Mutations in a minibinder designed against a DUF3575 domain-containing protein

The target is a DUF3575 domain-containing protein from Flavobacteriaceae.

Target sequence: MKKILLLFFVCTSSIINAQQEQDSDETKQELKFNLAMSIAGVPELTYEYFLEDNSSVGASIAIGLENAEDMSLRFILSPYYRLFFGKKKNAGFFIEANSAIATYRDIYNRYEYYYDDNGEYREDSISVYDKKTTNFGLGAAVGFKLLTRNNYIGEIYAGAGRLFGDSNDIEVYPRVGITIGKRF

Starting binder sequence: SFEKFLKFILRLSRRMIPVIRRIIEYLKNNDHSEAGKRAIKILEIALKIVEKIKDIVEKLLDQMN

This is the structural model for those sequences.
């Protein structure tokens, strides 16, 4: 886990350096951490790149760290596009279109009924299946980004998306955040 | 599946409430600046909203069962 995070930081640092030679505004990108998802047991890190003063693209990755029976969300990778309606560059009210590759896990207990070696009827409780399903999804969110004079940012946003897959059931993924981050 | 989404929102709401309360108490005890007072007001509003979300989601989940 720590090695994956280090590799991610090294890769993002290389991308940032290659892009810093462009002309235009002081900042072109953000790195953010989602406090809300982390509190829920699914820490999330986001990189955002500015296209215009009122638009950006980015990607979020979130990993479920808790192995509780009631915690089904294991992984989401969410590329996104945002439009901003504020006065400051890439800040203020925004709408977001996103996609997701999301992995969910189901664990269920199964009772098995059988006759033992003595012919007696028995019931055992077994946890039989740990099923993980990865699906593609599309979603949307709305939110608000605050920008400080020192290029720190805070965001609040809420949304959701629909996963498409093999199941007959409609699956929904969350897109929620209270983020802190820094613009470069 | 909408049930899984609601369960996640409930988990988030339930965990956020004590965190927000602890931050409010910390600021009340340790930060008497005007910025601290404004932060407390904002956090108290946020706490009310999260508590309402938790209650609504609990009701919705009860109705689905």
């Amino acid at each position: 886990m720590k090695k994956i995070l280090l590799l991610f930081f090294v890769c993002t640092s290389s991308i940032i350096n290659a892009q810093q030679e462009q002309d235009s505004d002081e900042t072109k990108q953000e790195l953010k951490f989602n406090l809300a998802m982390s509190i829920a047991g699914v820490p999330e890190l986001t990189y955002e790149y500015f296209l215009e003063d009122n638009s950006s693209v980015g990607a979020s990755i979130a990993i479920g760290l808790e192995n509780a029976e009631d915690m089904s969300l294991r992984f989401i990778l969410s590329p996104y596009y945002r439009l901003f309606f504020g006065k400051k560059k890439n800040a203020g009210f925004f709408i977001e279109a996103n996609s997701a590759i999301a992995t969910y896990r189901d664990i269920y207990n199964r009772y098995e009924y059988y006759y033992d070696d003595n012919g007696e009827y028995r019931e055992d409780s077994i946890s039989v299946y740990d099923k993980k399903t990865t699906n593609f999804g599309l979603g949307a969110a709305v939110g608000f980004k605050l920008l400080t004079r020192n290029n720190y940012i805070g965001e609040i946003y809420a949304g959701a998306g629909r996963l498409f897959g093999d199941s007959n059931d409609i699956e929904v993924y969350p897109r929620v955040g209270i983020t802190i981050g820094k613009r470069f | 599946s909408f049930e899984k989404f609601l369960k996640f929102i409930l988990r988030l709401s339930r965990r956020m409430i004590p965190v927000i309360r602890r931050i409010i108490e910390y600021l009340k005890n340790n930060d008497h600046s005007e910025a601290g007072k404004r932060a407390i007001k904002i956090l108290e509003i946020a706490l009310k909203i999260v508590e309402k979300i938790k209650d609504i989601v609990e009701k919705l989940l009860d109705q689905m069962n």

All structures, and all judgements of how a mutation affects binding, are computed rather than measured.

(1) The binder mutation I45T replaces Ile45, a helix 2 residue with no persistent target contact. With the starting sequence as the baseline, I45T raises predicted affinity. Thr45 makes no persistent contact either, so the contacts do not explain the gain. This mutant becomes the parent sequence.

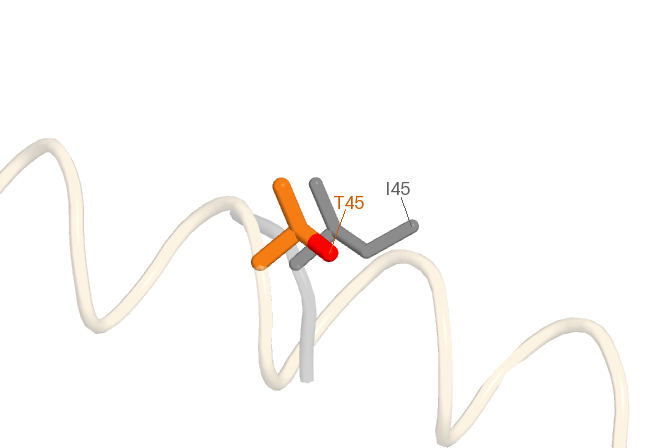
Binder mutation I45T, with the old side chain in gray and the new one in orange; target residues, blue in close-ups, are too distant to be drawn here. These views use one predicted model apiece and draw its polar contacts as dashes; only those that persist from model to model count as bonds in the text.

(2) K4A, F5A and F8W alter helix 1 together. Binder Lys4 forms a salt bridge with target Asp106, Phe5 rests against target Ala160, Val172, Tyr173 and Pro174, and Phe8 against target Met37, Ala40, Met71 and Pro174. Benchmarked against the parent sequence, the mutant ranks far lower for predicted binding and is dropped. No reliable complex is modelled. The alanines remove a charge and an aromatic ring, and tryptophan may be too bulky, but these effects cannot be separated.

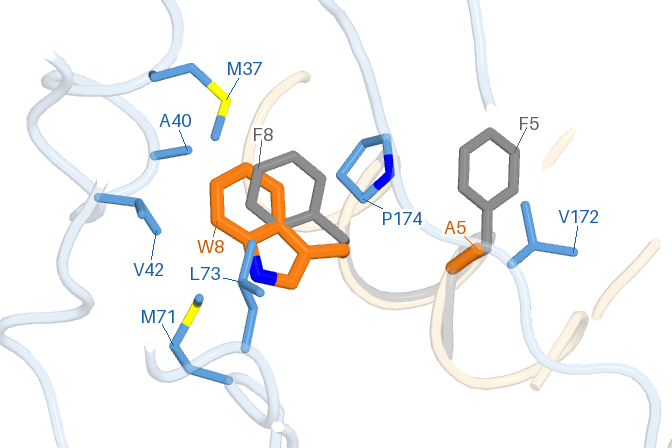
F8W and F5A, with the mutant superposed on the parent pose, near target Met37, Ala40, Met71, Val172 and Pro174.

(3) S1H, L12V and R15K are combined. Binder Ser1, in the N-terminal loop, makes a backbone hydrogen bond to target Glu171, and Leu12 in helix 1 contacts target Ala36 and Ala40. Binder Arg15 lies against target Ile39, hydrogen-bonds to its backbone and pairs with target Glu66. The mutant is predicted to lose much of its affinity and is not kept. Its placement on the target is uncertain. Valine has less reach than leucine, and lysine lacks the branched hydrogen-bonding group of arginine, though any of the three mutations could be responsible.

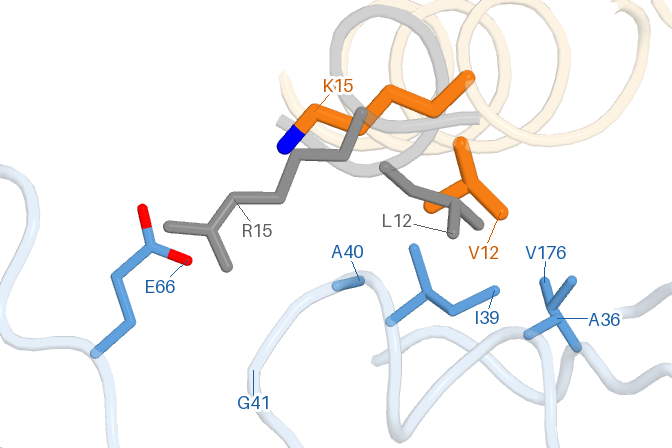
L12V and R15K beside target Ala36, Ile39, Ala40 and Glu66.

(4) F8Y adds a hydroxyl to binder Phe8, whose ring sits among target Met37, Ala40, Met71 and Pro174. The prediction is that F8Y greatly weakens binding, so Phe8 stays. No dependable binding geometry emerges. Probably this nonpolar patch offers the hydroxyl too little room, or no partner to replace the water it would shed.

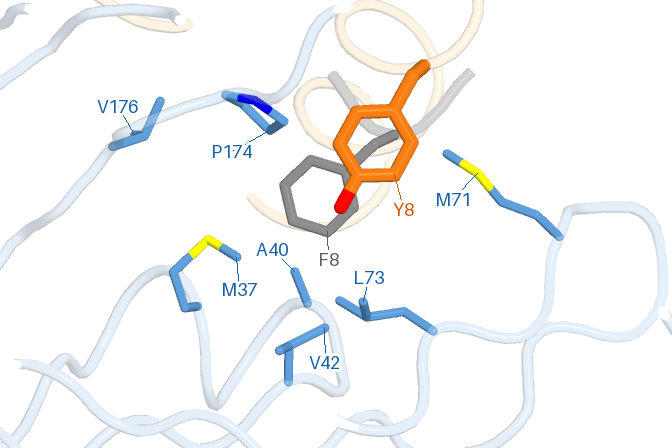
F8Y among target Met37, Ala40, Met71, Leu73 and Pro174.

(5) F8V puts a small, branched side chain in place of the same binder ring. The mutant is predicted to be a far weaker binder than the parent sequence and is discarded. It cannot be placed reliably on the target. Valine is hydrophobic but would fill less space, and it is less favorable in a helix. Together with F8Y, this suggests that the site needs both bulk and a nonpolar surface.

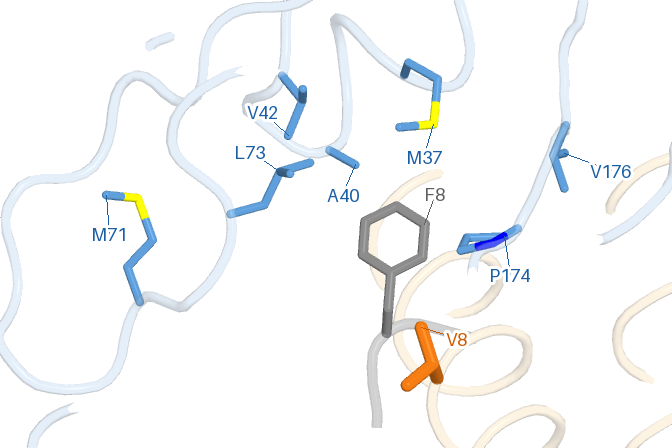
F8V among target Met37, Ala40, Met71, Leu73 and Pro174.

(6) K4E reverses the charge of binder Lys4, the partner of target Asp106. Relative to the parent sequence, K4E sharply lowers predicted affinity and is not retained. The model gives no trustworthy contacts. A likely cause is that glutamate exchanges a salt bridge for repulsion from target Asp106 and nearby Glu171.

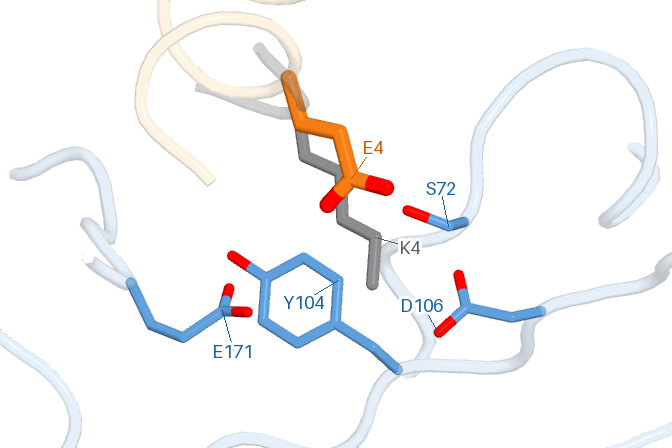
K4E near target Ser72, Tyr104, Asp106 and Glu171.

(7) F5H replaces binder Phe5, which covers target Ala160, Val172, Tyr173 and Pro174. Compared with the parent sequence, the mutant ranks far lower for computed binding, and Phe5 is kept. The bound arrangement is unresolved. The smaller, more polar histidine ring presumably makes a poor match for this largely hydrophobic strand surface.

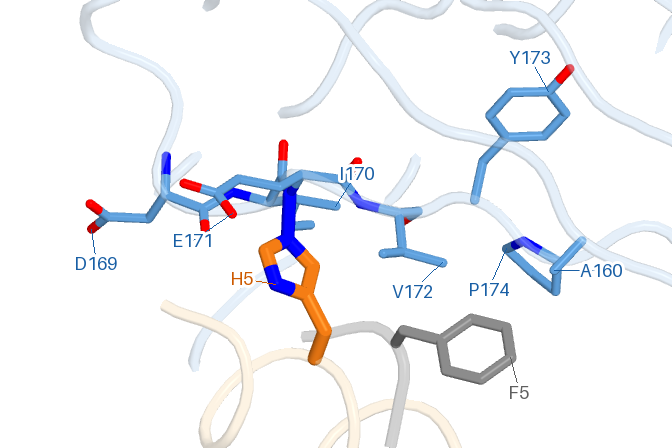
F5H beside target Ala160, Val172, Tyr173 and Pro174.

(8) K4R substitutes arginine for the binder lysine that pairs with target Asp106. The mutant is expected to gain affinity and becomes the parent sequence, now carrying I45T and K4R. In this model Arg4 leans on target Tyr104 and forms a salt bridge with target Glu171. Given the result for K4E, this acidic region appears to favor positive charge, and the longer arginine, with its flat guanidinium group, may add useful contact with the aromatic ring.

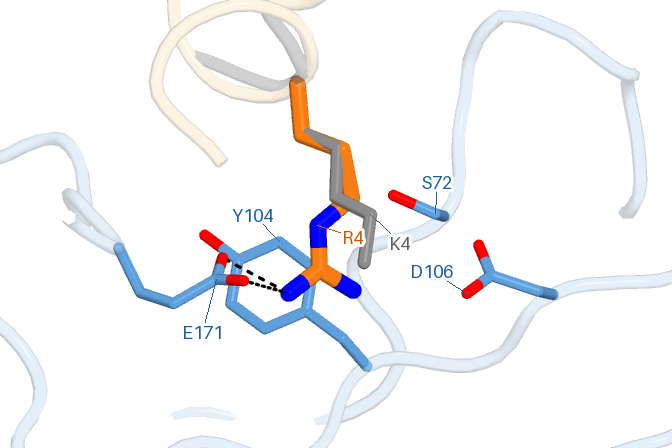
K4R near target Ser72, Tyr104, Asp106 and Glu171.

(9) F2I, P18I and D62A are introduced together. Binder Phe2 shares a backbone-to-backbone hydrogen bond with target Ile170 and contacts target Val172, whereas binder Pro18 (helix 1) and Asp62 (helix 2) have no lasting target contact. The combination is predicted to strengthen binding, and all three mutations enter the parent sequence. Ile2 only grazes target Ile170, and Ile18 and Ala62 form no stable contacts, but the unmutated binder Val19 now meets target Ile39. Removing a proline may regularize helix 1 and bring Val19 into reach, although no mutant isolates this effect.

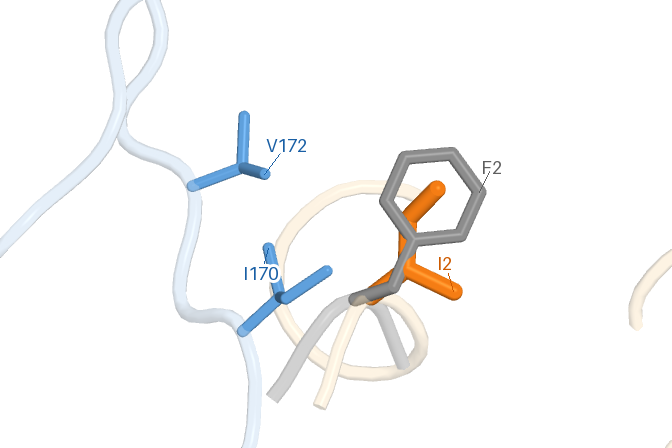
F2I beside target Ile170 and Val172.

(10) M16L changes binder Met16, which lies in helix 1 against target Ile39. The mutant is comparable to the parent sequence in predicted binding and is not adopted. Leu16 lightly brushes target Ile39 and Ile178, suggesting that either of these similarly sized hydrophobic residues is adequate here.

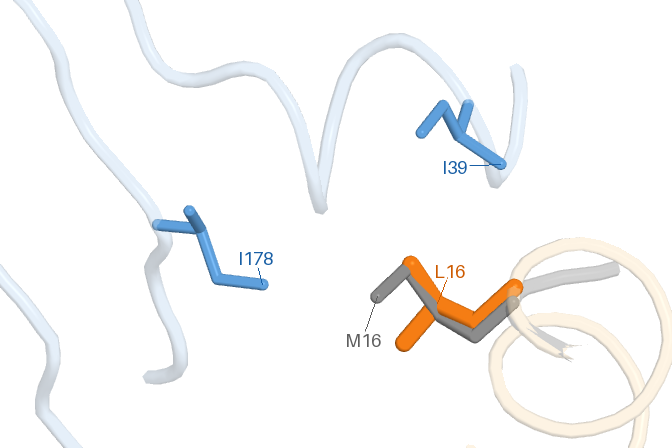
M16L beside target Ile39 and Ile178.

(11) I40V shortens binder Ile40, a helix 2 residue without a consistent target contact. The mutation keeps predicted affinity near baseline, and the parent sequence is unchanged. Val40 likewise does not engage the target, which probably explains why losing one carbon matters little.

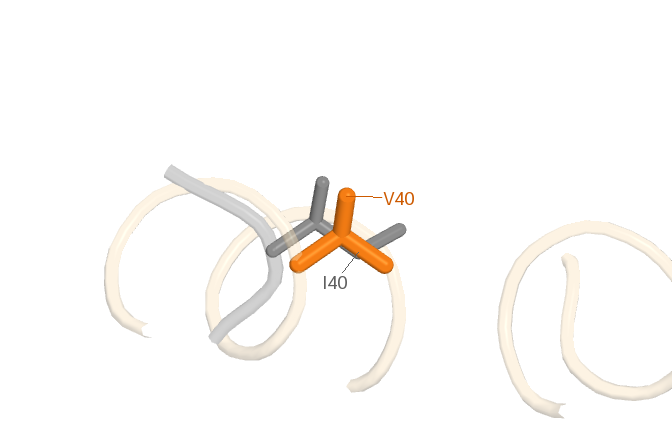
Binder mutation I40V, with no target residue near enough to be drawn.

(12) F8L, L12F and R15L run along one face of helix 1. Binder Phe8 contacts target Met37, Ala40, Met71 and Pro174, Leu12 contacts target Ala36 and Ala40, and Arg15 engages target Ile39 and Glu66. Against the parent sequence, the mutant ranks far lower for predicted binding and is set aside. No credible bound structure is obtained. Leu8 may underfill its site, Phe12 may crowd the target helix, and Leu15 cannot make the polar interactions of arginine, but the share of each is unknown.

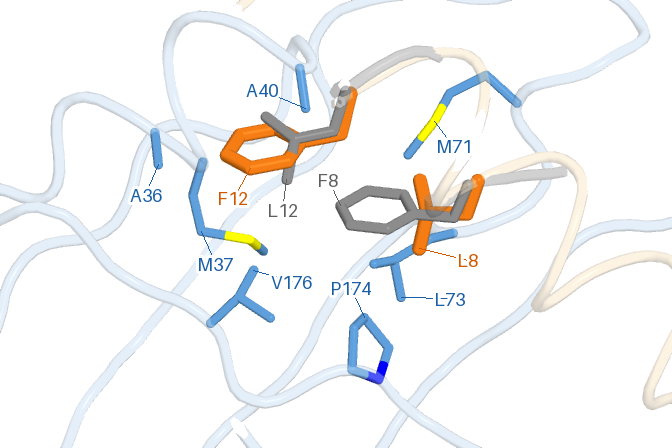
F8L and L12F, with the mutant superposed on the parent pose, near target Ala36, Met37, Ala40, Met71 and Pro174.

(13) I2F is combined with M16L and I40V. In the parent sequence, Ile2 makes marginal contact with target Ile170, Met16 rests on target Ile39, and Ile40 has no regular target partner. The mutant is expected to keep about the same affinity and is not carried forward. Phe2 skims target Ile170 and Val172, Leu16 skims target Ile39 and Ile178, and Val40 gains no contact. Since restoring Phe2 costs little in this setting, the gain in mutant 9 may owe more to P18I or D62A than to F2I.

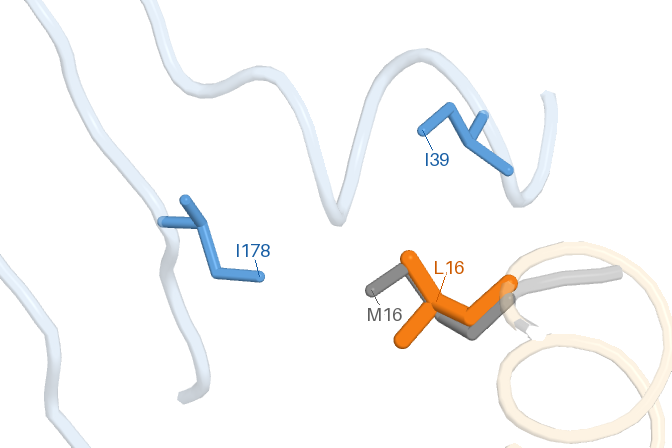
M16L, one of the three mutations, beside target Ile39 and Ile178.

(14) R11Y, R15H and M16A alter the middle of helix 1. Binder Arg11 hydrogen-bonds to the backbone of target Ala40, forms salt bridges with target Glu66 and Asp70, and lies along target Met71. Binder Arg15 engages target Ile39 and Glu66, and Met16 also contacts that isoleucine. The mutations are predicted to weaken binding severely and are rejected. The model cannot position the binder with confidence. Losing two positive charges beside an acidic target loop is a plausible cause, though the smaller Ala16 may contribute.

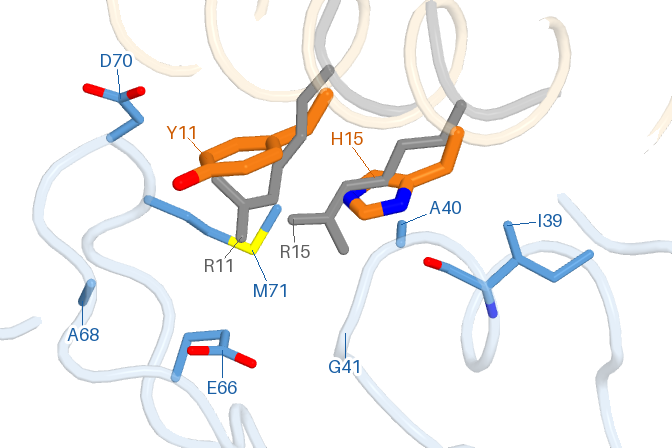
R11Y and R15H near target Ile39, Ala40, Glu66, Asp70 and Met71.

(15) M16L is combined with E25S and K59E. Binder Met16 contacts target Ile39, while Glu25 (binder helix 1) and Lys59 (binder helix 2) make no sustained target contact. The mutant is a comparable binder by prediction, and the parent sequence stands. Leu16 again touches target Ile39 and Ile178 only lightly. Ser25 and Glu59 acquire no target partners, which may be why their changes in charge are tolerated.

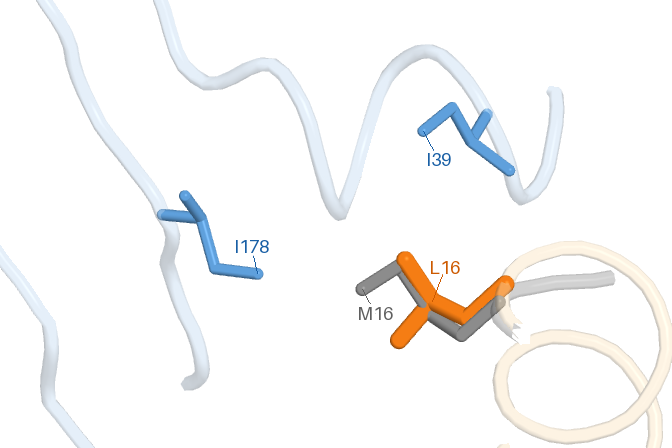
M16L in this triple mutant, with target Ile39 and Ile178.

The best design overall is mutant 9, which carries F2I, K4R, P18I, I45T and D62A. It ranks far above the starting sequence for predicted binding, and its interface is modelled with confidence.

Final binder sequence: SIERFLKFILRLSRRMIIVIRRIIEYLKNNDHSEAGKRAIKILETALKIVEKIKDIVEKLLAQMN

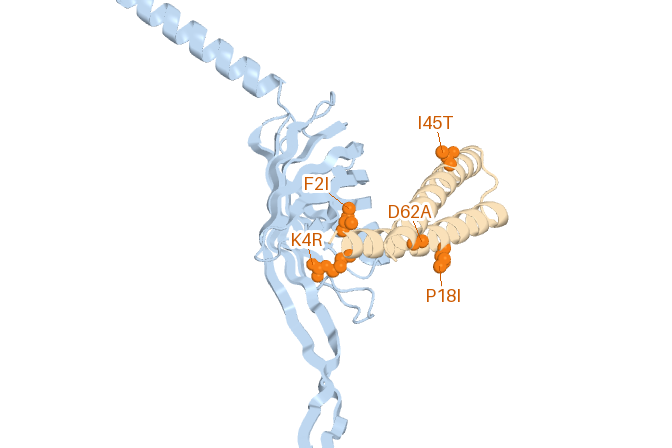
The final complex, with the target in pale blue, the binder in pale orange and the side chains that differ from the start as orange spheres.

The predictions favor a binder that presents one helix with a hydrophobic center and basic flanks. Binder Phe5 covers target Ala160 and Val172 to Pro174, Phe8 fits among target Met37, Ala40, Met71 and Pro174, and Leu12 meets target Ala36 and Ala40. On one flank, arginine is the best residue tried at binder position 4, reaching target Tyr104, Asp106 and Glu171 in the final model. On the other, binder Arg11 and Arg15 link the backbone of target Ala40 and Ile39 to the acidic loop bearing Glu66 and Asp70. Binder Ser1 adds backbone hydrogen bonds to target Ile170 and Glu171, and binder Met16 and Val19 extend the nonpolar contact over target Ile39.

The models tolerate isoleucine or phenylalanine at binder position 2 and methionine or leucine at 16, and may prefer a helix without Pro18. They favor keeping Ser1, Arg11, Leu12 and Arg15, although that evidence comes only from combined mutations. The clearest changes to avoid are a negative charge at position 4, a smaller polar ring at 5, and a small or hydroxyl-bearing side chain at 8.